Tuning a minibinder against YwiB

The binder covers a patch of YwiB made mostly of beta strands, where hydrophobic side chains mix with threonines and charged residues, bordered by a few loops. YwiB is a putative beta-barrel protein from Negativicutes, and this sequence may be just one domain of it.

Target: MHKVIVHVIGVQKDIYGQETRLETTTLGRYCLKNGIHHLTYSDSQLSQDGLETTTLIKVYQDYIVLIRMGSVEQRQEFRLGQKMRGTYVTPYGRIELTALAQEMKADFRLSSGAIDISYDLEVDGQWQSENVLSITIQEGQNCGH

The starting design is a minibinder of 78 residues: MEIPLKKETFNINGVEVEAYEVPPDAEAVREVMEEYAKKGATAYLLTFKGKRYLIFVDPNDGSSESAALLNFFKLLLQ

Predicted starting complex, target first:
Amino acid sequence: MHKVIVHVIGVQKDIYGQETRLETTTLGRYCLKNGIHHLTYSDSQLSQDGLETTTLIKVYQDYIVLIRMGSVEQRQEFRLGQKMRGTYVTPYGRIELTALAQEMKADFRLSSGAIDISYDLEVDGQWQSENVLSITIQEGQNCGH
Amino acid sequence: MEIPLKKETFNINGVEVEAYEVPPDAEAVREVMEEYAKKGATAYLLTFKGKRYLIFVDPNDGSSESAALLNFFKLLLQ
Repeated sequence: MHKVIVHVIGVQKDIYGQETRLETTTLGRYCLKNGIHHLTYSDSQLSQDGLETTTLIKVYQDYIVLIRMGSVEQRQEFRLGQKMRGTYVTPYGRIELTALAQEMKADFRLSSGAIDISYDLEVDGQWQSENVLSITIQEGQNCGH
Repeated sequence: MEIPLKKETFNINGVEVEAYEVPPDAEAVREVMEEYAKKGATAYLLTFKGKRYLIFVDPNDGSSESAALLNFFKLLLQ
């Protein structure tokens, strides 16, 4: 796997039209294996007690899977035009998420990549928001040889 | 190094958040966030009602508030 700098942007527009944008930058790792793109990153490299969450994103030809492991356990599929049920589990409870992807794009180049997913989100069966997930990667230093 | 920006406290989905309002220059903020990432730390940039806030969550805080905030952020970054 190659070392990459990962930029993650989430935009949520709720039922009142209020937009919230959150973005973060972290270090991650990328590889292409058997035609499937793998991107992994953690929310902190400094955690000492295992409360961090690791995110794995797998990009298939026509769908995307987001997996979280750690303090959050999650598996969410995104398929264009399909409502996909997922779970979101924390120490404080479990919620059911449903994502209806309206647009999905992924493009990977030699030294960079981008993933964009626009989707409607339901939480426990109720419509919550229009969401955009945008992820970019760029190769960091010390690329694998 | 201490950041001289105004610190504000917000309640986000039941979680109190300490944040630093930052200038609108997106490129300078991105460079700061990349420098934190290279040191193994993670910062979050929240844009809400036309203002931008830099948020640092201490992963070693161990408090239920810090854990809840990180879990809420993952819903936003889903």

The binder's third strand pairs with the target's strand at R21 to E23. Its first helix lies over the target's H7 and T25, and its second reaches toward L22, D43 and Y88. Every structure and every change in binding here is computed, and none is confirmed by measurement. Each design is built from the best design so far and compared with it.

Is the binder edit L46->V affinity-enhancing, affinity-reducing or neutral? Prediction: strongly affinity-reducing. The binder's L46, on the pairing strand, rests against the target's L22. With valine, the complex cannot be modelled reliably. The shorter side chain may fail to reach its hydrophobic partner.

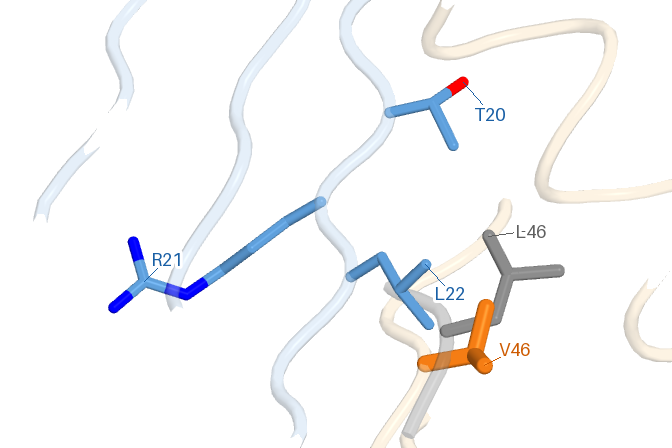
L46->V near the target's T20, R21 and L22, with the old side chain gray, the new one orange and target residues blue. Dashes in these pictures mark polar contacts in a single prediction; the text counts only contacts that most of the models share.

Would M33->S with F48->S hurt the binder's grip? Prediction: yes, it would weaken binding greatly. M33 in the first helix touches the target's T24, and F48 on the pairing strand covers the target's Q18 and T20. The variant finds no dependable placement. Small, polar serines probably leave that surface uncovered, though either edit could be responsible.

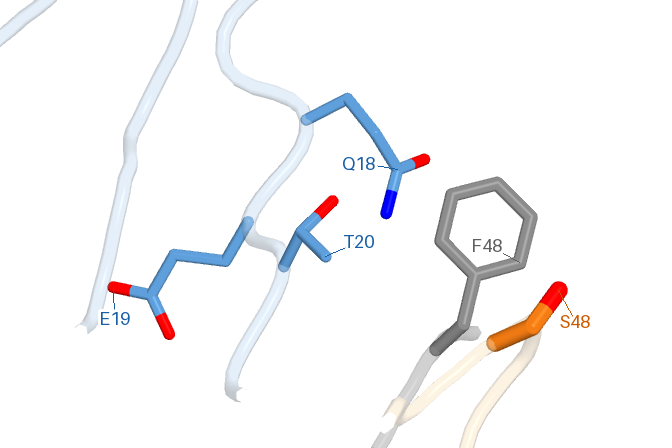
F48->S near the target's Q18, E19 and T20, with the variant laid onto the earlier pose.

What is the call on L46->W with F73->I: keep, cut or indifferent? Prediction: cut; binding worsens sharply. Both original side chains, one from the strand and one from the second helix, meet the target's L22. The replacements are hydrophobic too, yet the docking becomes uncertain, which suggests that shape matters around this leucine.

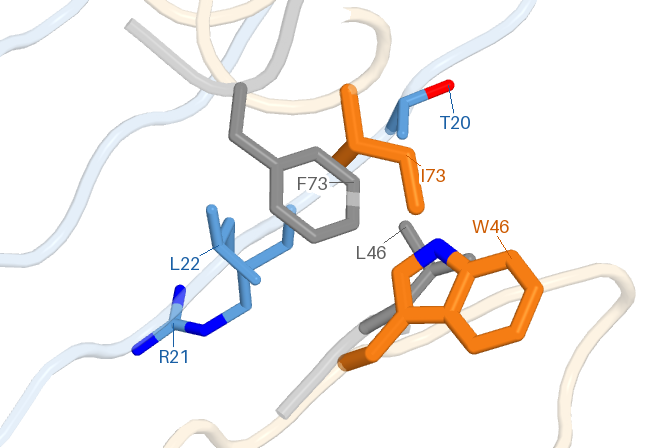
L46->W and F73->I near the target's T20, R21 and L22.

Does F73->M with K74->Q undermine what the best design so far does well? Prediction: yes, it undermines binding. Methionine still reaches the target's L22. Uncharged glutamine keeps K74's backbone hydrogen bond to the target's R68 but loses its salt bridge to D43 and its packing against T53, R68 and V72. The binder's Q78 also lets go of the target's Y119. The lost charge pair is a plausible cause, though it is not tested alone.

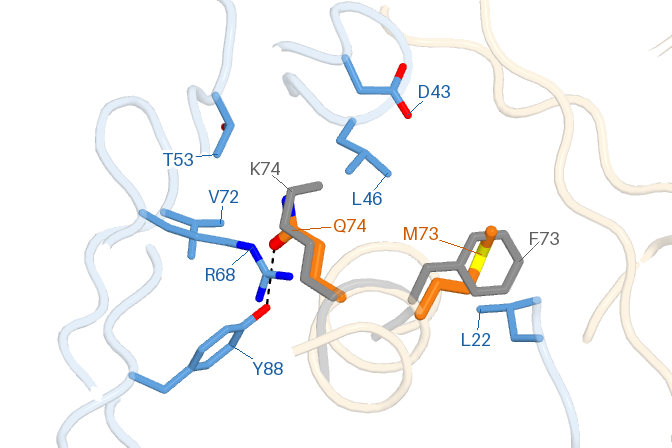
K74->Q and F73->M near target residues including L22, D43 and R68.

Does L46->I with L77->K enhance affinity, reduce it or leave it alone? Prediction: it reduces affinity greatly. L46 touches the target's L22, while L77, at the end of the second helix, nestles against V8, I9 and L22. No trustworthy arrangement emerges for the variant. Burying a charge there could be costly, but so could reshaping position 46.

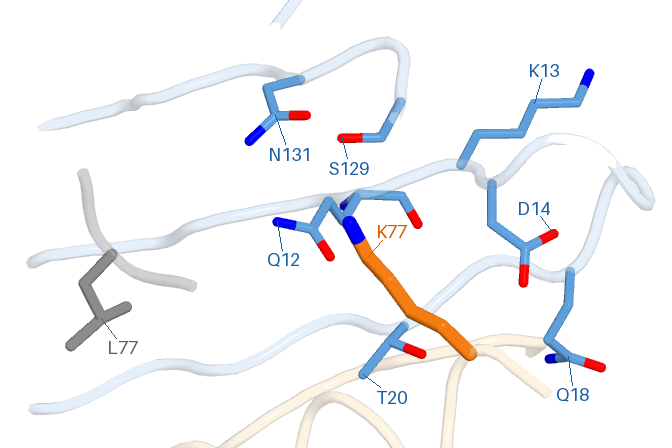
L77->K near the target's Q12, Q18 and T20, with the variant laid onto the earlier pose.

Would V57->E loosen the binder's hold? Prediction: no, it would improve it. The loop valine has no steady contact, whereas the longer, polar glutamate reaches the target's Q45 and hydrogen bonds to its backbone. The whole binder also shifts. Its M33 moves from the target's T24 to T25, its K38 meets I5 and its T42 bonds to T26, while its A43 releases T24 and its F48 leaves Q18. The gain may owe as much to this repositioning as to the new bond. This becomes the best design so far, and E57 is carried forward.

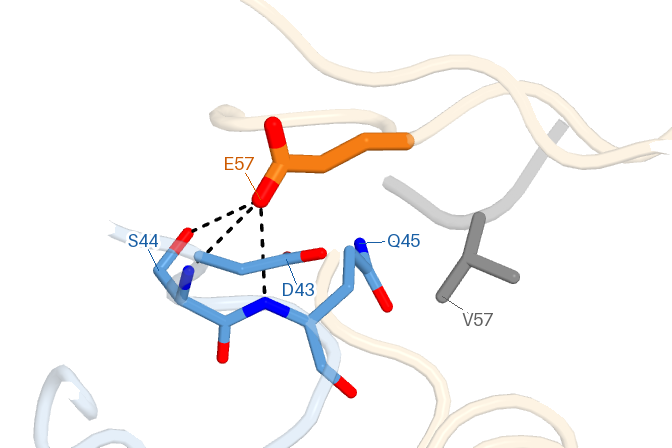
V57->E near the target's D43, S44 and Q45, with the old binder laid onto the new pose.

Keep, cut or indifferent on L45->E with F48->V? Prediction: cut; binding is far worse. The binder's L45 pairs backbones with the target's E23 and lies against it, and F48 covers the target's T20. The modelled placement is now unreliable. Facing glutamates may repel, and valine offers less surface than phenylalanine, but the effects cannot be separated.

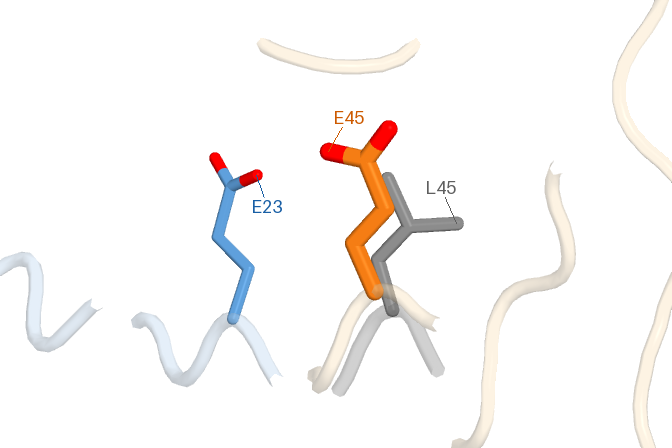
L45->E near the target's E23, with the variant laid onto the earlier pose.

Does L77->T with Q78->R undercut the best design so far? Prediction: yes, it weakens binding. In the shifted pose, L77 touches the target's G10, V11, Q12, T20 and L22, and the smaller threonine keeps only G10 and Q12. The terminal Q78 hydrogen bonds to the target's T24, R68 and the backbone of V8 and L22, and arginine trades all this for a bond to the target's Q74. Both losses could matter, and a new contact between the binder's L76 and the target's Q12 does not make up for them.

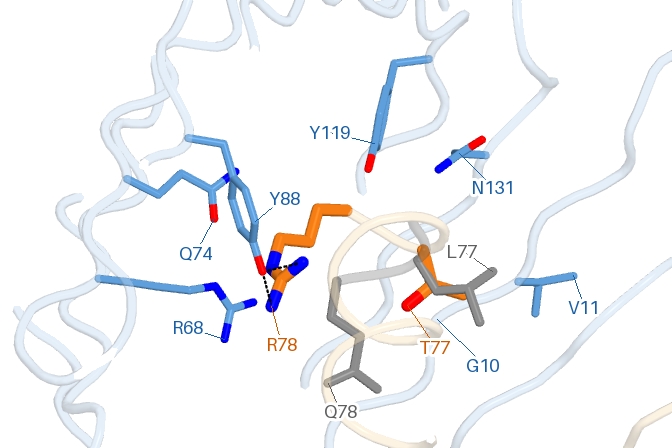
Q78->R and L77->T near target residues including G10, V11, R68 and Q74.

Is E34->A affinity-enhancing, affinity-reducing or neutral? Prediction: affinity-reducing. From the first helix, E34 leans on the target's H7 and hydrogen bonds to H7 and Q138. Alanine only grazes the target's T25, and the binder's K38 loses the target's I5. The helix seems to benefit from a polar anchor here.

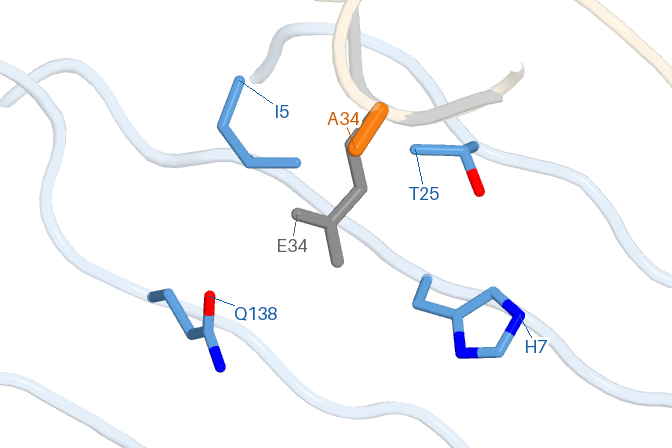
E34->A near the target's I5, H7, T25 and Q138.

Would E34->L with A41->P hurt the binder's grip? Prediction: yes, severely. Leucine cannot make E34's side-chain hydrogen bonds to the target's H7 and Q138. A41 only brushes the target's T25 and T26, but proline could distort the loop leading into the pairing strand. Either may explain why no convincing complex is found.

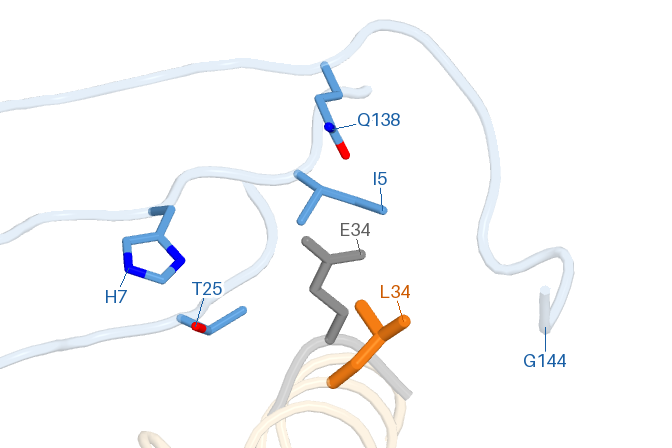
E34->L near the target's I5, H7, T25, Q138 and G144.

What is the call on E57->H? Prediction: cut; binding falls steeply. Histidine gives up glutamate's packing and hydrogen bond at the target's Q45 and merely skims S44, although the binder's L76 gains the target's Q12. Like valine, it seems less able than a flexible carboxylate to engage this loop.

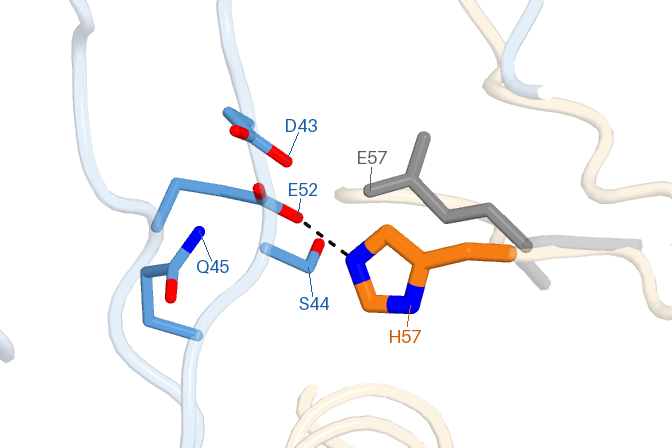
E57->H near the target's D43, S44, Q45 and E52.

Does K38->L with L75->G undermine the best design so far? Prediction: no, it builds on it, and binding improves. At the end of the first helix, leucine keeps lysine's contact with the target's I5, a natural hydrophobic match. In the second helix, glycine gives up L75's packing against the target's Y88 and L97 and makes a backbone hydrogen bond to Y88, perhaps by allowing a closer approach. Neither edit can be credited alone. Both are carried forward in the new best design so far.

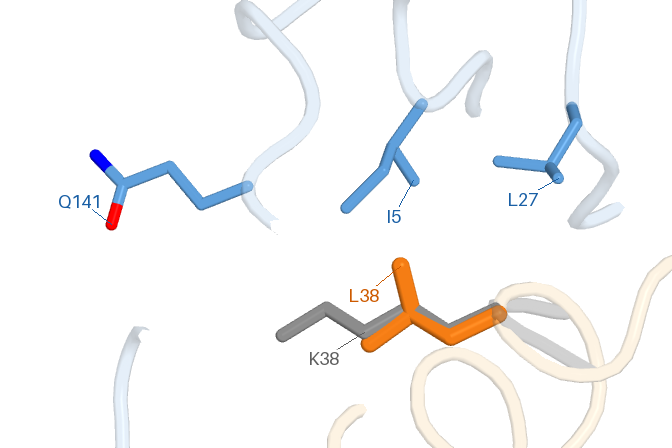
K38->L near the target's I5, L27 and Q141.

Does T47->V raise affinity, lower it or neither? Prediction: neutral. Valine keeps threonine's backbone pairing with the target's R21 and adds side-chain contact, and the binder's L77 also reaches R21. Both residues suit a strand, and the shared backbone bond is probably what counts. T47 stays.

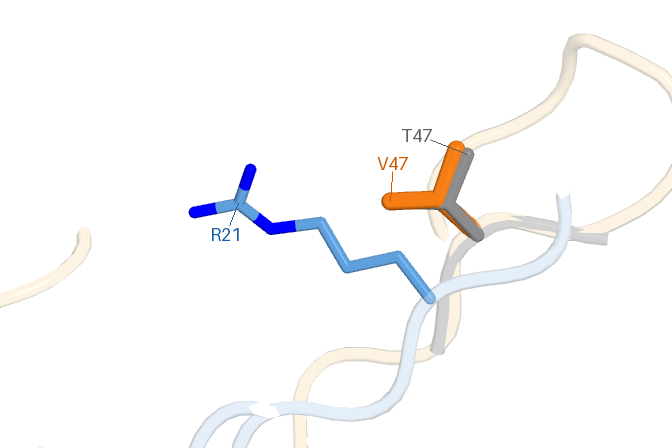
T47->V near the target's R21.

Would T47->V together with L77->M weaken the binder's hold? Prediction: no, binding should hold steady. Valine again preserves the pairing with the target's R21. Methionine covers much the same ground as leucine, exchanging the target's V11 for R21. Neither edit is adopted.

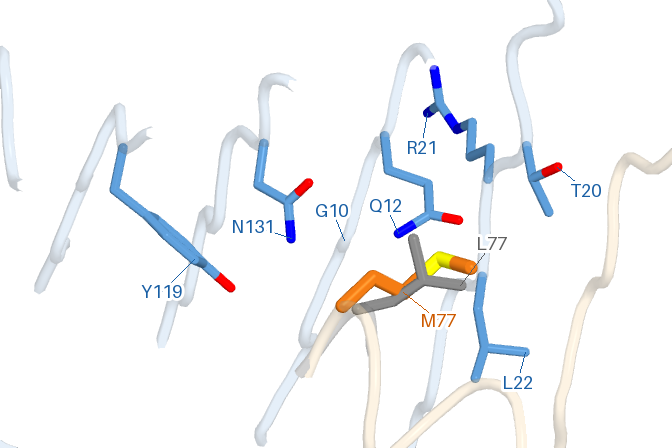
L77->M near target residues including G10, Q12, T20, R21 and L22.

Keep, cut or indifferent on L70->I? Prediction: indifferent; binding is flat. In the second helix, leucine only brushes the target's L22, and isoleucine brushes the target's L22 and L46. The binder's T42 replaces its K74 in packing against the target's D43, and its N71 loses the target's V72. Position 70 looks peripheral, and L70 stays.

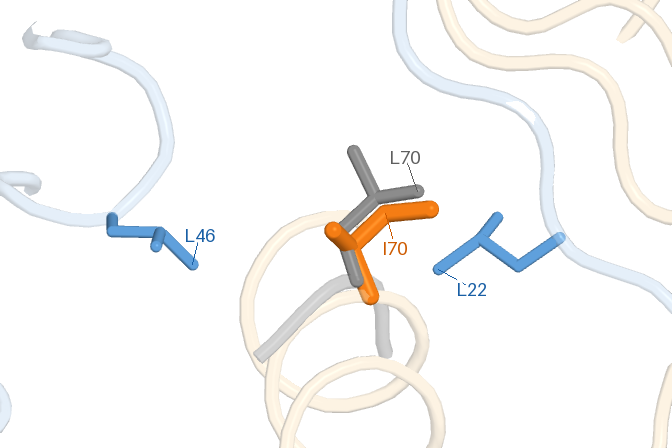
L70->I near the target's L22 and L46.

Does T42->R undermine what the best design so far does well? Prediction: yes, binding weakens. The binder's T42, just before the pairing strand, hydrogen bonds to the target's T26. Arginine loses that bond while spreading over the target's T26, S42, D43 and S44, and the binder's M33 regains the target's T24. A short, well-placed hydroxyl may be worth more here than broad contact.

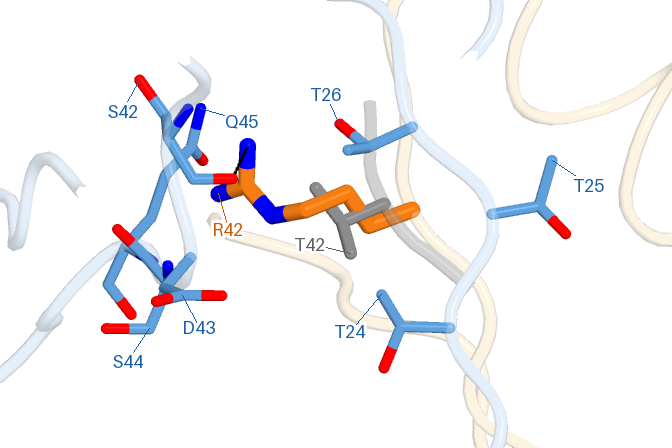
T42->R near target residues including T26, S42, D43 and S44.

Is F73->I by itself affinity-enhancing, affinity-reducing or neutral? Prediction: strongly affinity-reducing. Phenylalanine lies on the target's T20, while isoleucine touches L22 instead. That small exchange hardly explains so large a drop, though the flat ring may also support the binder's own fold.

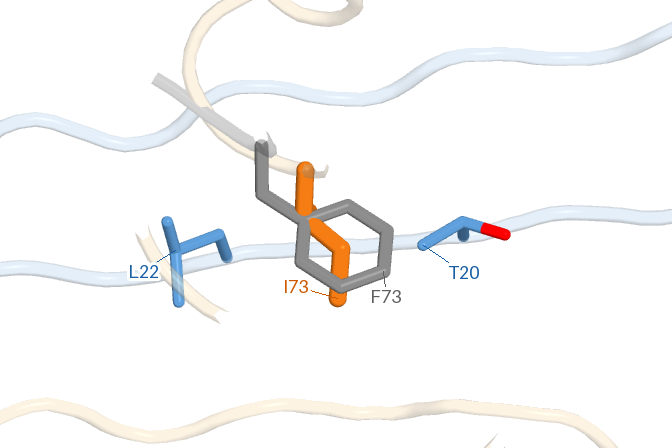
F73->I near the target's T20 and L22.

Would L77->M alone hurt the binder's grip? Prediction: no, it should stay about the same. Methionine again swaps the target's V11 for R21 and keeps G10, Q12, T20 and L22. The binder's Y44 gains a hydrogen bond to the target's D43 as its K74 loses packing there. Either large hydrophobic residue seems to fit, and L77 stays.

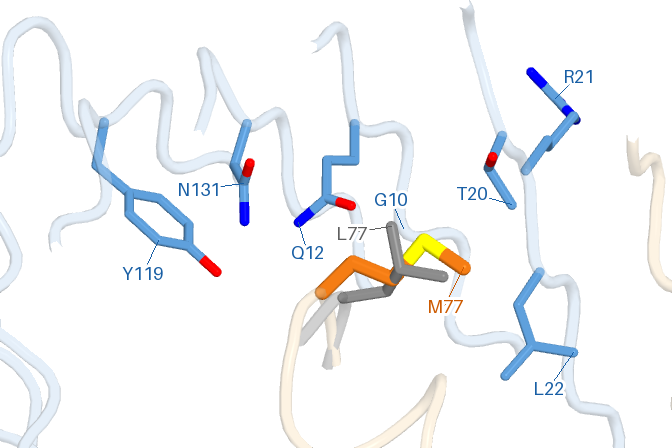
L77->M near target residues including G10, Q12, T20, R21 and L22.

What is the call on T42->R with T47->V? Prediction: cut; binding worsens drastically. The original threonines bond to the target's T26 and R21, and without them the binder's position is unresolved. Arginine is the likelier culprit, since it is unfavorable alone and valine is neutral, but the pair fares worse than either edit.

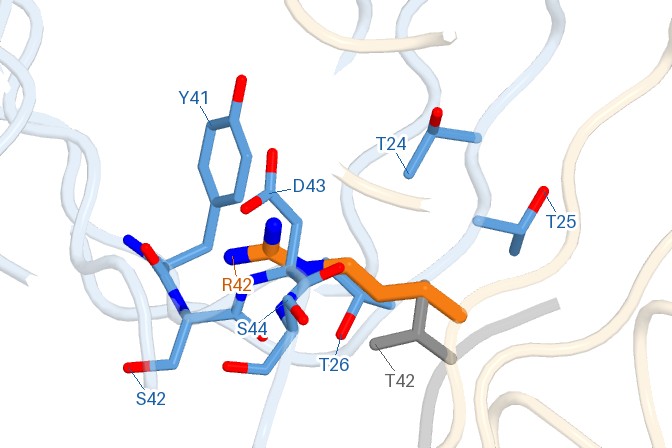
T42->R near the target's T26, S42 and D43, with the variant laid onto the earlier pose.

The best design overall carries K38->L, V57->E and L75->G. It is predicted to bind far better than the start, with a confidently modelled interface.

Final design: MEIPLKKETFNINGVEVEAYEVPPDAEAVREVMEEYALKGATAYLLTFKGKRYLIFEDPNDGSSESAALLNFFKGLLQ

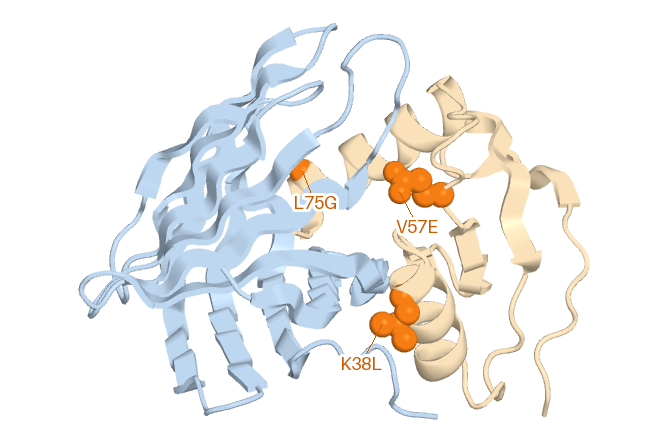
The final complex, with the target pale blue, the binder pale orange and side chains that differ from the start as orange spheres.

For this target, the predictions favor a binder strand that pairs through positions 43, 45 and 47 with the target's T25, E23 and R21. Around the target's T20 and L22, they favor leucine at binder position 46, phenylalanine at 73, and leucine or methionine at 77. Positions 47 and 70 each tolerate a conservative swap in the models.

Around that core, the favored designs have well-placed polar groups: E34 at the target's H7, T42 at T26, K74 at D43, and Q78 at V8, L22 and T24. Glutamate is the best residue tried at binder position 57, although in the final model it rests against the target's S44 and no longer bonds to Q45. L38 beside the target's I5 and G75 beside its Y88 are favored as a pair.

The predictions argue against valine at binder position 46, isoleucine at 73, alanine at 34, arginine at 42 and histidine at 57. Shrinking F48, putting an acid at 45, removing the charge at 74 and making 77 polar also look risky, though each is seen only alongside another edit.